Designing a minibinder against bacterial mannose-1-phosphate guanylyltransferase 1

Target sequence: MARRGDSQQVRQVVKQLRDAGRKEAVEHTTGYRPWGEYVVLSEGERHKIKRITVVPGQRLSLQMHYHRSEHWVVVRGTARVTIGDEVRFVHENESAFVPKSTKHRLENPGKIPLEIIEVQNGEYLEEDDIIRFEDIYGR

Starting binder: QRRRSEQARRARSMVRAFARAFDPVLRGAPGDRRARLYRIMLRILLSFAEDEEEAEEMVRAFEALQ

All structures and binding effects described here were inferred by computation, not observed in experiments.

Step 1. With the change D51F, the binder was predicted to bind far less strongly than the starting design, which served as the baseline. Asp51, in a binder loop, had only grazed the target's Arg18, yet the variant could not be placed on the target with confidence. So faint a contact did not explain so large a loss, and the change was dropped.

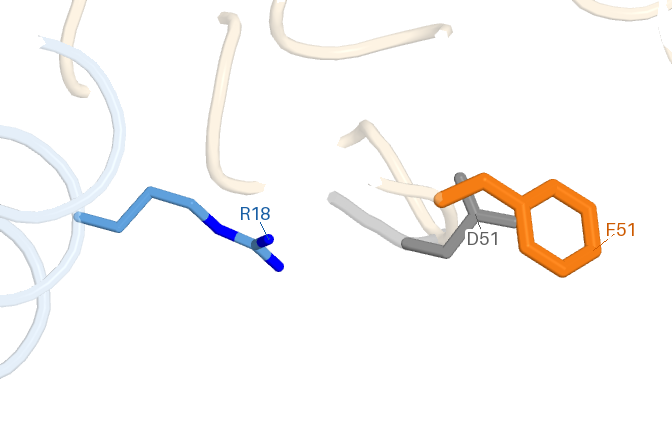
D51F laid onto the earlier pose near target Arg18, with the old side chain gray, the new one orange and target residues blue. The close-ups each come from a single predicted structure, whose polar contacts are dashed; the description keeps to bonds found in a majority of the models.

Step 2. R10Q was assessed, and the modelled binder fell far short of the baseline. Arg10, on the binder's first helix, had formed a salt bridge with the target's Glu92, and with glutamine no reliable binding arrangement emerged. Glutamine can form hydrogen bonds but carries no charge, which suggested that the charge pairing mattered. Arginine stayed.

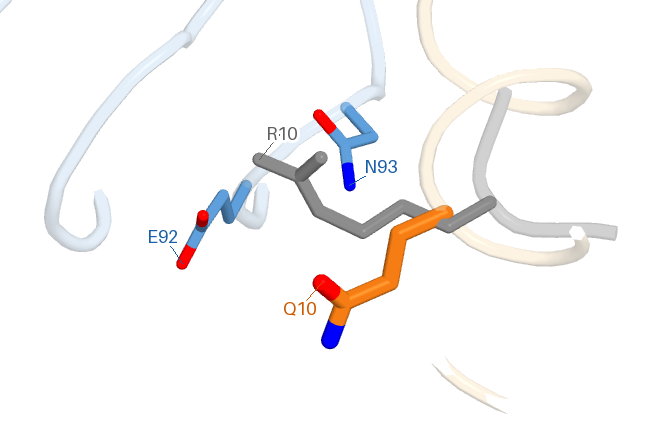
R10Q beside target Glu92 and Asn93.

Step 3. The computation for F22S gave weaker binding. Phe22, on the first helix, had rested against the target's Ile49 and Val119, whereas serine made no lasting contact. The binder's Ala21 and Met41 picked up Val119 and Ile49, respectively, but its Ala17 and Phe18 lost target Val73, and Phe18 also lost Ile117. A small polar side chain probably left this hydrophobic patch poorly covered, and Phe22 was retained.

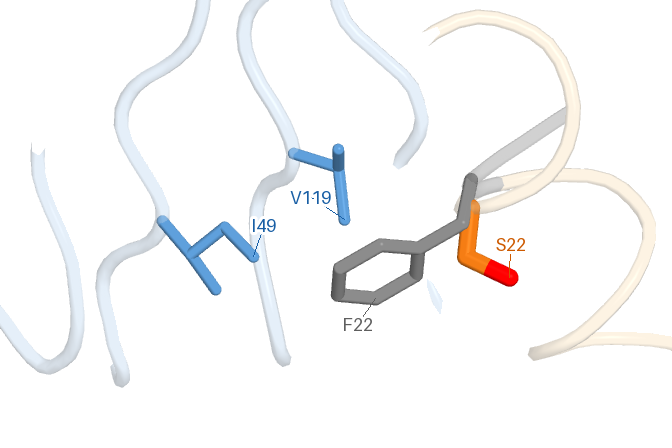
F22S beside target Ile49 and Val119.

Step 4. In the prediction, F18V rendered the binder far less sticky toward the target. Phe18, on the first helix, had lain across Val73, Val75 and Ile117 on the target's strands, and the valine variant had no dependable placement. Valine is also hydrophobic, but it is shorter and less suited to a helix, so hydrophobicity alone seemed insufficient here. The baseline stood.

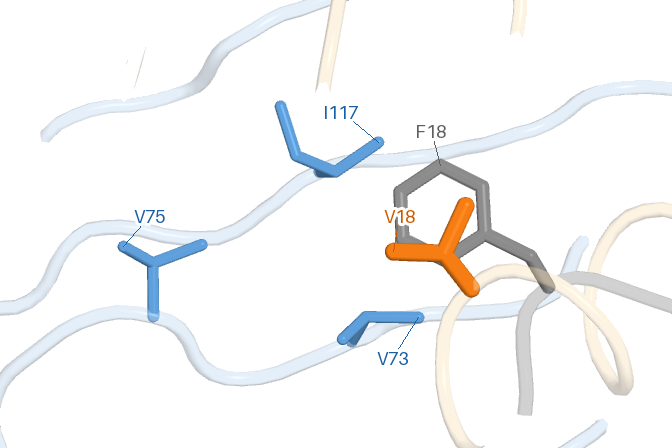
F18V with target Val73, Val75 and Ile117.

Step 5. Once changed by I44M, the binder was expected to bind less strongly. Ile44, on the second helix, had nestled among the target's Leu41, Ile49 and Ile117. With methionine, the geometry of the complex became uncertain. A compact, branched side chain may have fitted these residues better than a long, flexible one. Isoleucine was kept.

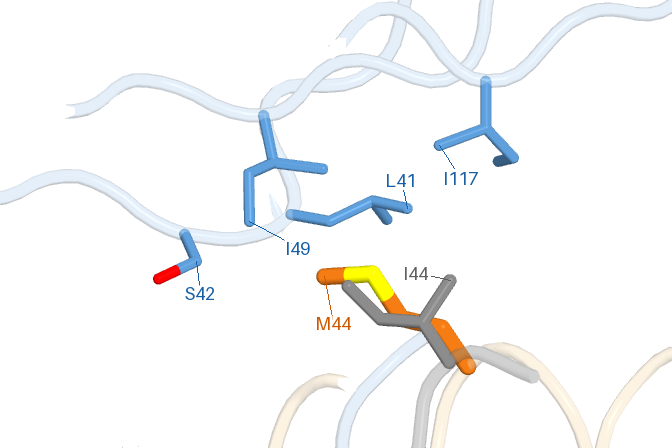
I44M with target Leu41, Ser42, Ile49 and Ile117.

Step 6. On assessment, M14I underperformed the baseline in predicted binding. Met14, on the first helix, had touched the target's Val75 and Asn93, and the variant found no convincing position on the target. Isoleucine branches right next to the backbone, which may have crowded the site or limited its reach. The change was set aside.

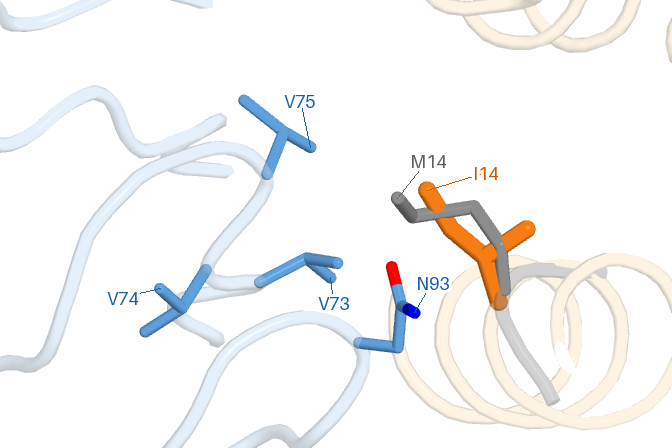
M14I with target Val73, Val74, Val75 and Asn93.

Step 7. Weaker binding was computed for I44F. The new ring on the second helix still met the target's Leu41, but it exchanged Ile49 and Ile117 for Gly21 and Glu24 in a helical part of the target. Elsewhere, the binder's Phe18, Leu42 and Glu56 lost target Ile117, Leu17 and Val10, respectively. The ring was probably too bulky for the space isoleucine had filled. Together with I44M, this pointed to a need for a particular shape, and Ile44 remained.

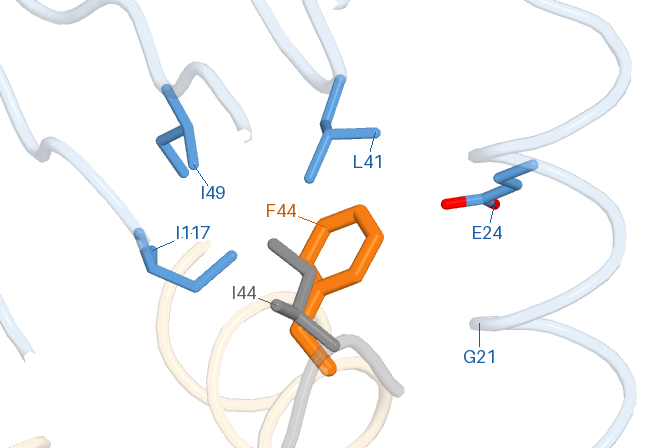
I44F with target Gly21, Glu24, Leu41, Ile49 and Ile117.

Step 8. F18R made the modelled binder far less sticky. Where phenylalanine had covered the target's Val73, Val75 and Ile117, arginine yielded no trustworthy complex. Burying a charge among nonpolar side chains means stripping away its water without supplying a partner, a likely reason for the loss. The starting design remained the baseline.

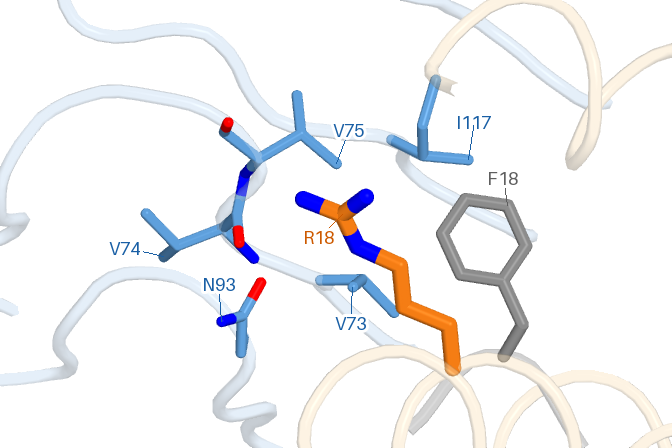
F18R laid onto the earlier pose, with target Val73, Val75, Asn93 and Ile117.

Step 9. With E50R, the binder was predicted to bind far more strongly. Glu50, in the loop after the second helix, had made no persistent contact, whereas arginine formed a salt bridge with the target's Glu92, also the partner of the binder's Arg10. Reversing the charge probably added attraction and may also have relieved repulsion between the glutamates. An idle position had thus joined the interface, and this variant became the baseline.

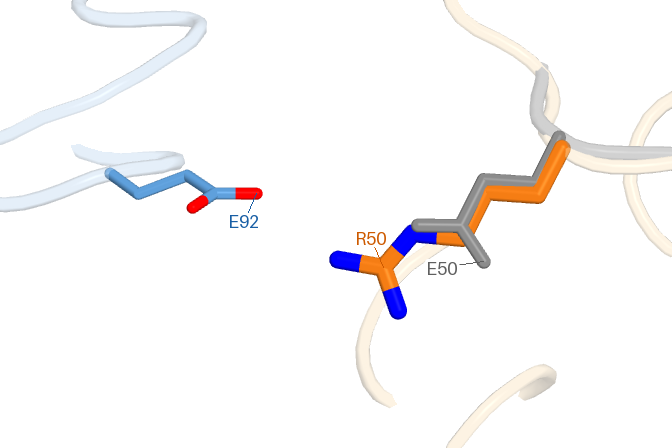
E50R beside target Glu92.

Step 10. F48Y was assessed next, and it outperformed the new baseline in computed binding. Phe48, at the end of the second helix, had leaned on the target's Arg51, Val75 and Ile117. Tyrosine kept Val75 and Ile117 but gave up Arg51, while the binder's Leu46 gained target Val14. The ring preserved the hydrophobic packing, and its hydroxyl may have suited the polar rim of the patch, although no new hydrogen bond appeared to support this. F48Y joined E50R in the baseline.

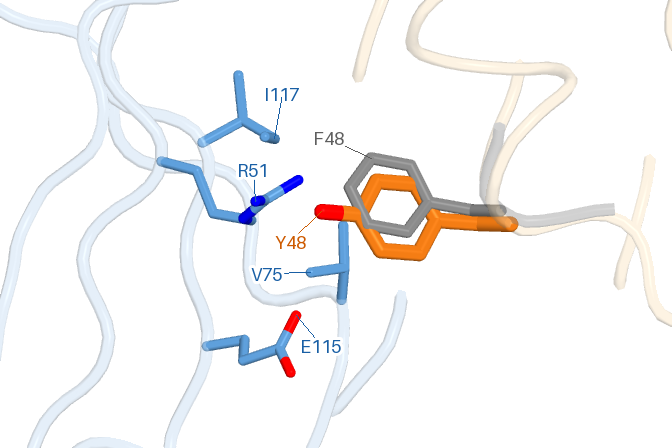
F48Y with target Arg51, Val75, Glu115 and Ile117.

Step 11. The computation for V25I gave essentially unaltered binding. Val25, on the first helix, had sat against the target's His47 and Asn121. Isoleucine, longer by a carbon, kept both and also reached Val119, but the binder's Leu46 lost target Val14. The gain and loss may have cancelled, and the change was not carried forward.

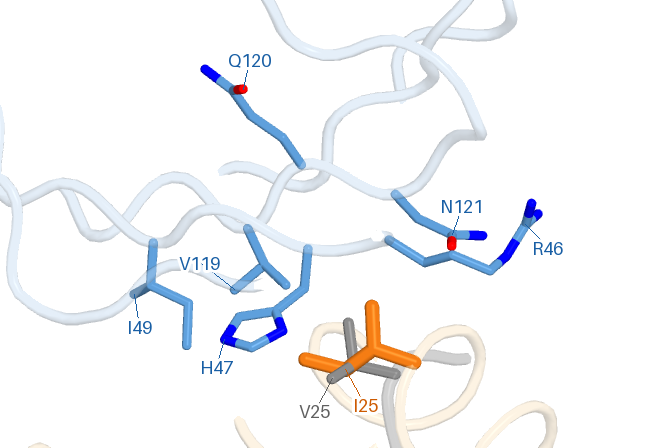
V25I with target His47, Val119, Asn121 and their neighbours.

Step 12. In the model, M14L left the binder about as sticky as before. In this baseline, Met14 lay against the target's Asn93, and leucine did the same, although the binder's Phe18 lost target Val75. Leucine branches farther from the backbone than isoleucine does, which could explain why it was tolerated where M14I had not been. Methionine stayed.

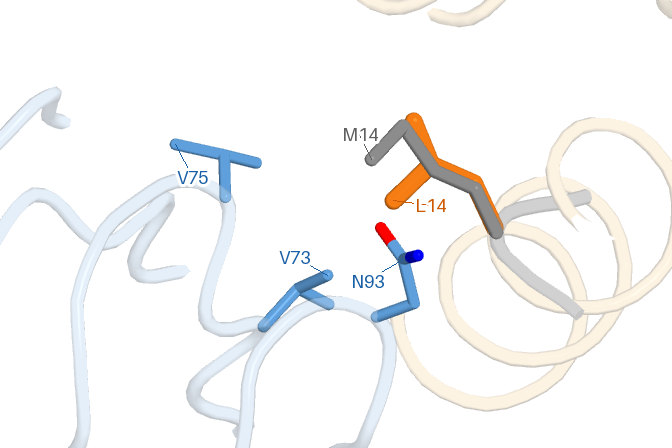
M14L with target Val73, Val75 and Asn93.

Step 13. Changed by F22Y, the binder was expected to hold the target less strongly. Tyrosine kept phenylalanine's contact with the target's Val119 but lost Ile49, and the binder's Ile40 parted from target Ser42. The hydroxyl was probably unwelcome on this nonpolar surface, consistent with the result for serine. The same substitution had helped at binder position 48, so its value seemed to depend on the surroundings. Phe22 was kept.

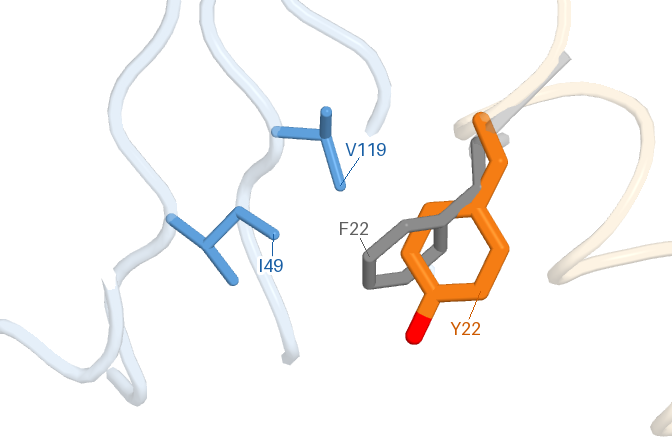
F22Y beside target Ile49 and Val119.

Step 14. When A8E was assessed, the predicted performance was much like the baseline's. Neither alanine nor glutamate at this position on the first helix engaged the target in any sustained way, which probably explained why the added charge mattered little. The binder's Phe18 lost target Ile117 without an evident cost. The change was not adopted.

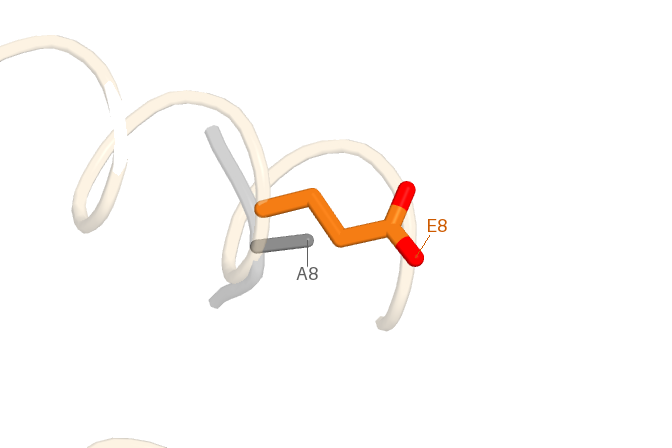
A8E, with no target residue close enough to be drawn.

Step 15. For R10H, the computed binding was weaker. Histidine replaced the salt bridge to the target's Glu92 with hydrogen bonds to Glu92 and Asn93, and the binder's Ser13 also gained a hydrogen bond to Asn93. Histidine is shorter than arginine and mostly uncharged at neutral pH, so these bonds apparently made up only part of what the charge had supplied. Arg10 remained.

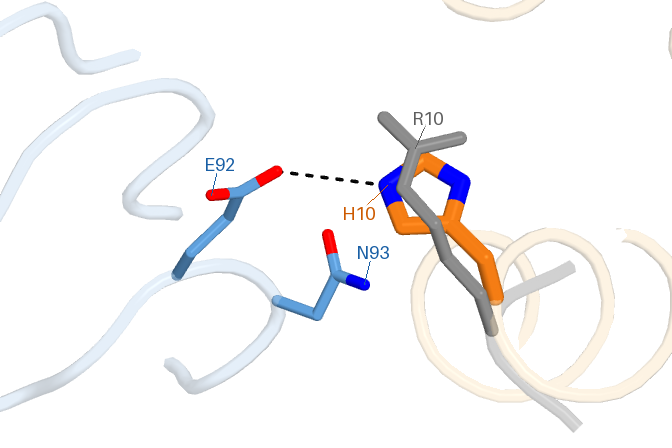
R10H beside target Glu92 and Asn93.

Step 16. R20S rendered the modelled binder neither appreciably more nor less sticky. Arg20, on the first helix, had formed a hydrogen bond with the target's Ser95, while serine only brushed His71 and Ser95. That bond appeared to contribute little, perhaps because water could satisfy the same groups. The baseline was unchanged.

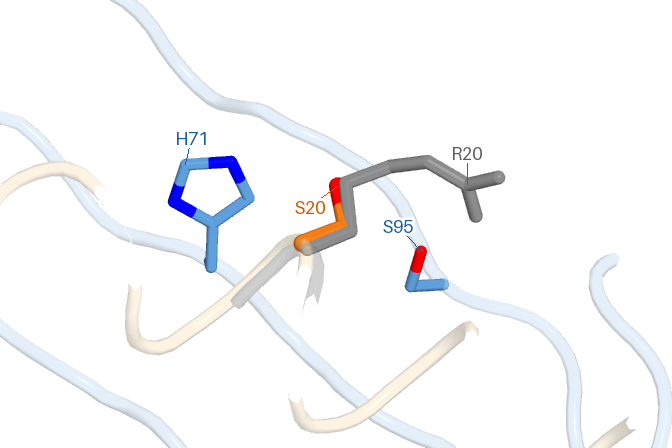
R20S beside target His71 and Ser95.

Step 17. With R10A, the binder was predicted to bind far less strongly. Alanine gave up the salt bridge to the target's Glu92 and scarcely reached Asn93, and the binder's Leu46 lost target Val14. A methyl group offers neither charge nor hydrogen bonds. Alongside glutamine and histidine, this suggested that the position needed a long, positively charged side chain, and arginine was kept.

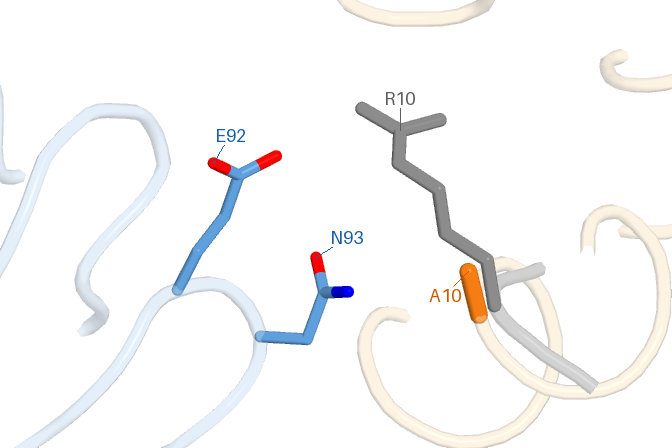
R10A beside target Glu92 and Asn93.

The best design was the one from step 10, carrying E50R and F48Y. Its interface was modelled with confidence, and it was predicted to bind far better than the starting design.

Final binder: QRRRSEQARRARSMVRAFARAFDPVLRGAPGDRRARLYRIMLRILLSYARDEEEAEEMVRAFEALQ

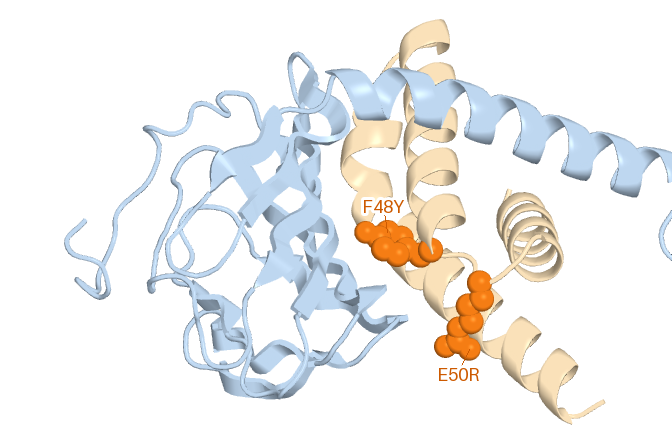
The whole final complex, with the target pale blue, the binder pale orange and the changed side chains, Arg50 and Tyr48, as orange spheres.

The predictions favored a binder that covered the hydrophobic face of the target's strands with closely fitting side chains. That meant phenylalanine at binder position 18 over target Val73, Val75 and Ile117, phenylalanine at 22 against Ile49 and Val119, and isoleucine at 44 among Leu41, Ile49 and Ile117. At binder position 48, next to target Val75 and Ile117, tyrosine was preferred to phenylalanine. The predictions also strongly favored positive charge facing the target's Glu92, supplied by the binder's Arg10 and Arg50. The binder's Leu42, Arg43, Leu46, Glu56 and Val59 met the helical part of the site, but their preferences went untested.

The changes to avoid, by these predictions, were removing the charge at binder position 10, shrinking or charging 18, placing a hydroxyl at 22, lengthening or enlarging 44, and introducing isoleucine at 14 or phenylalanine at 51. Glutamate at 8, leucine at 14, serine at 20 and isoleucine at 25 were each tolerated, but brought no clear gain in expected binding.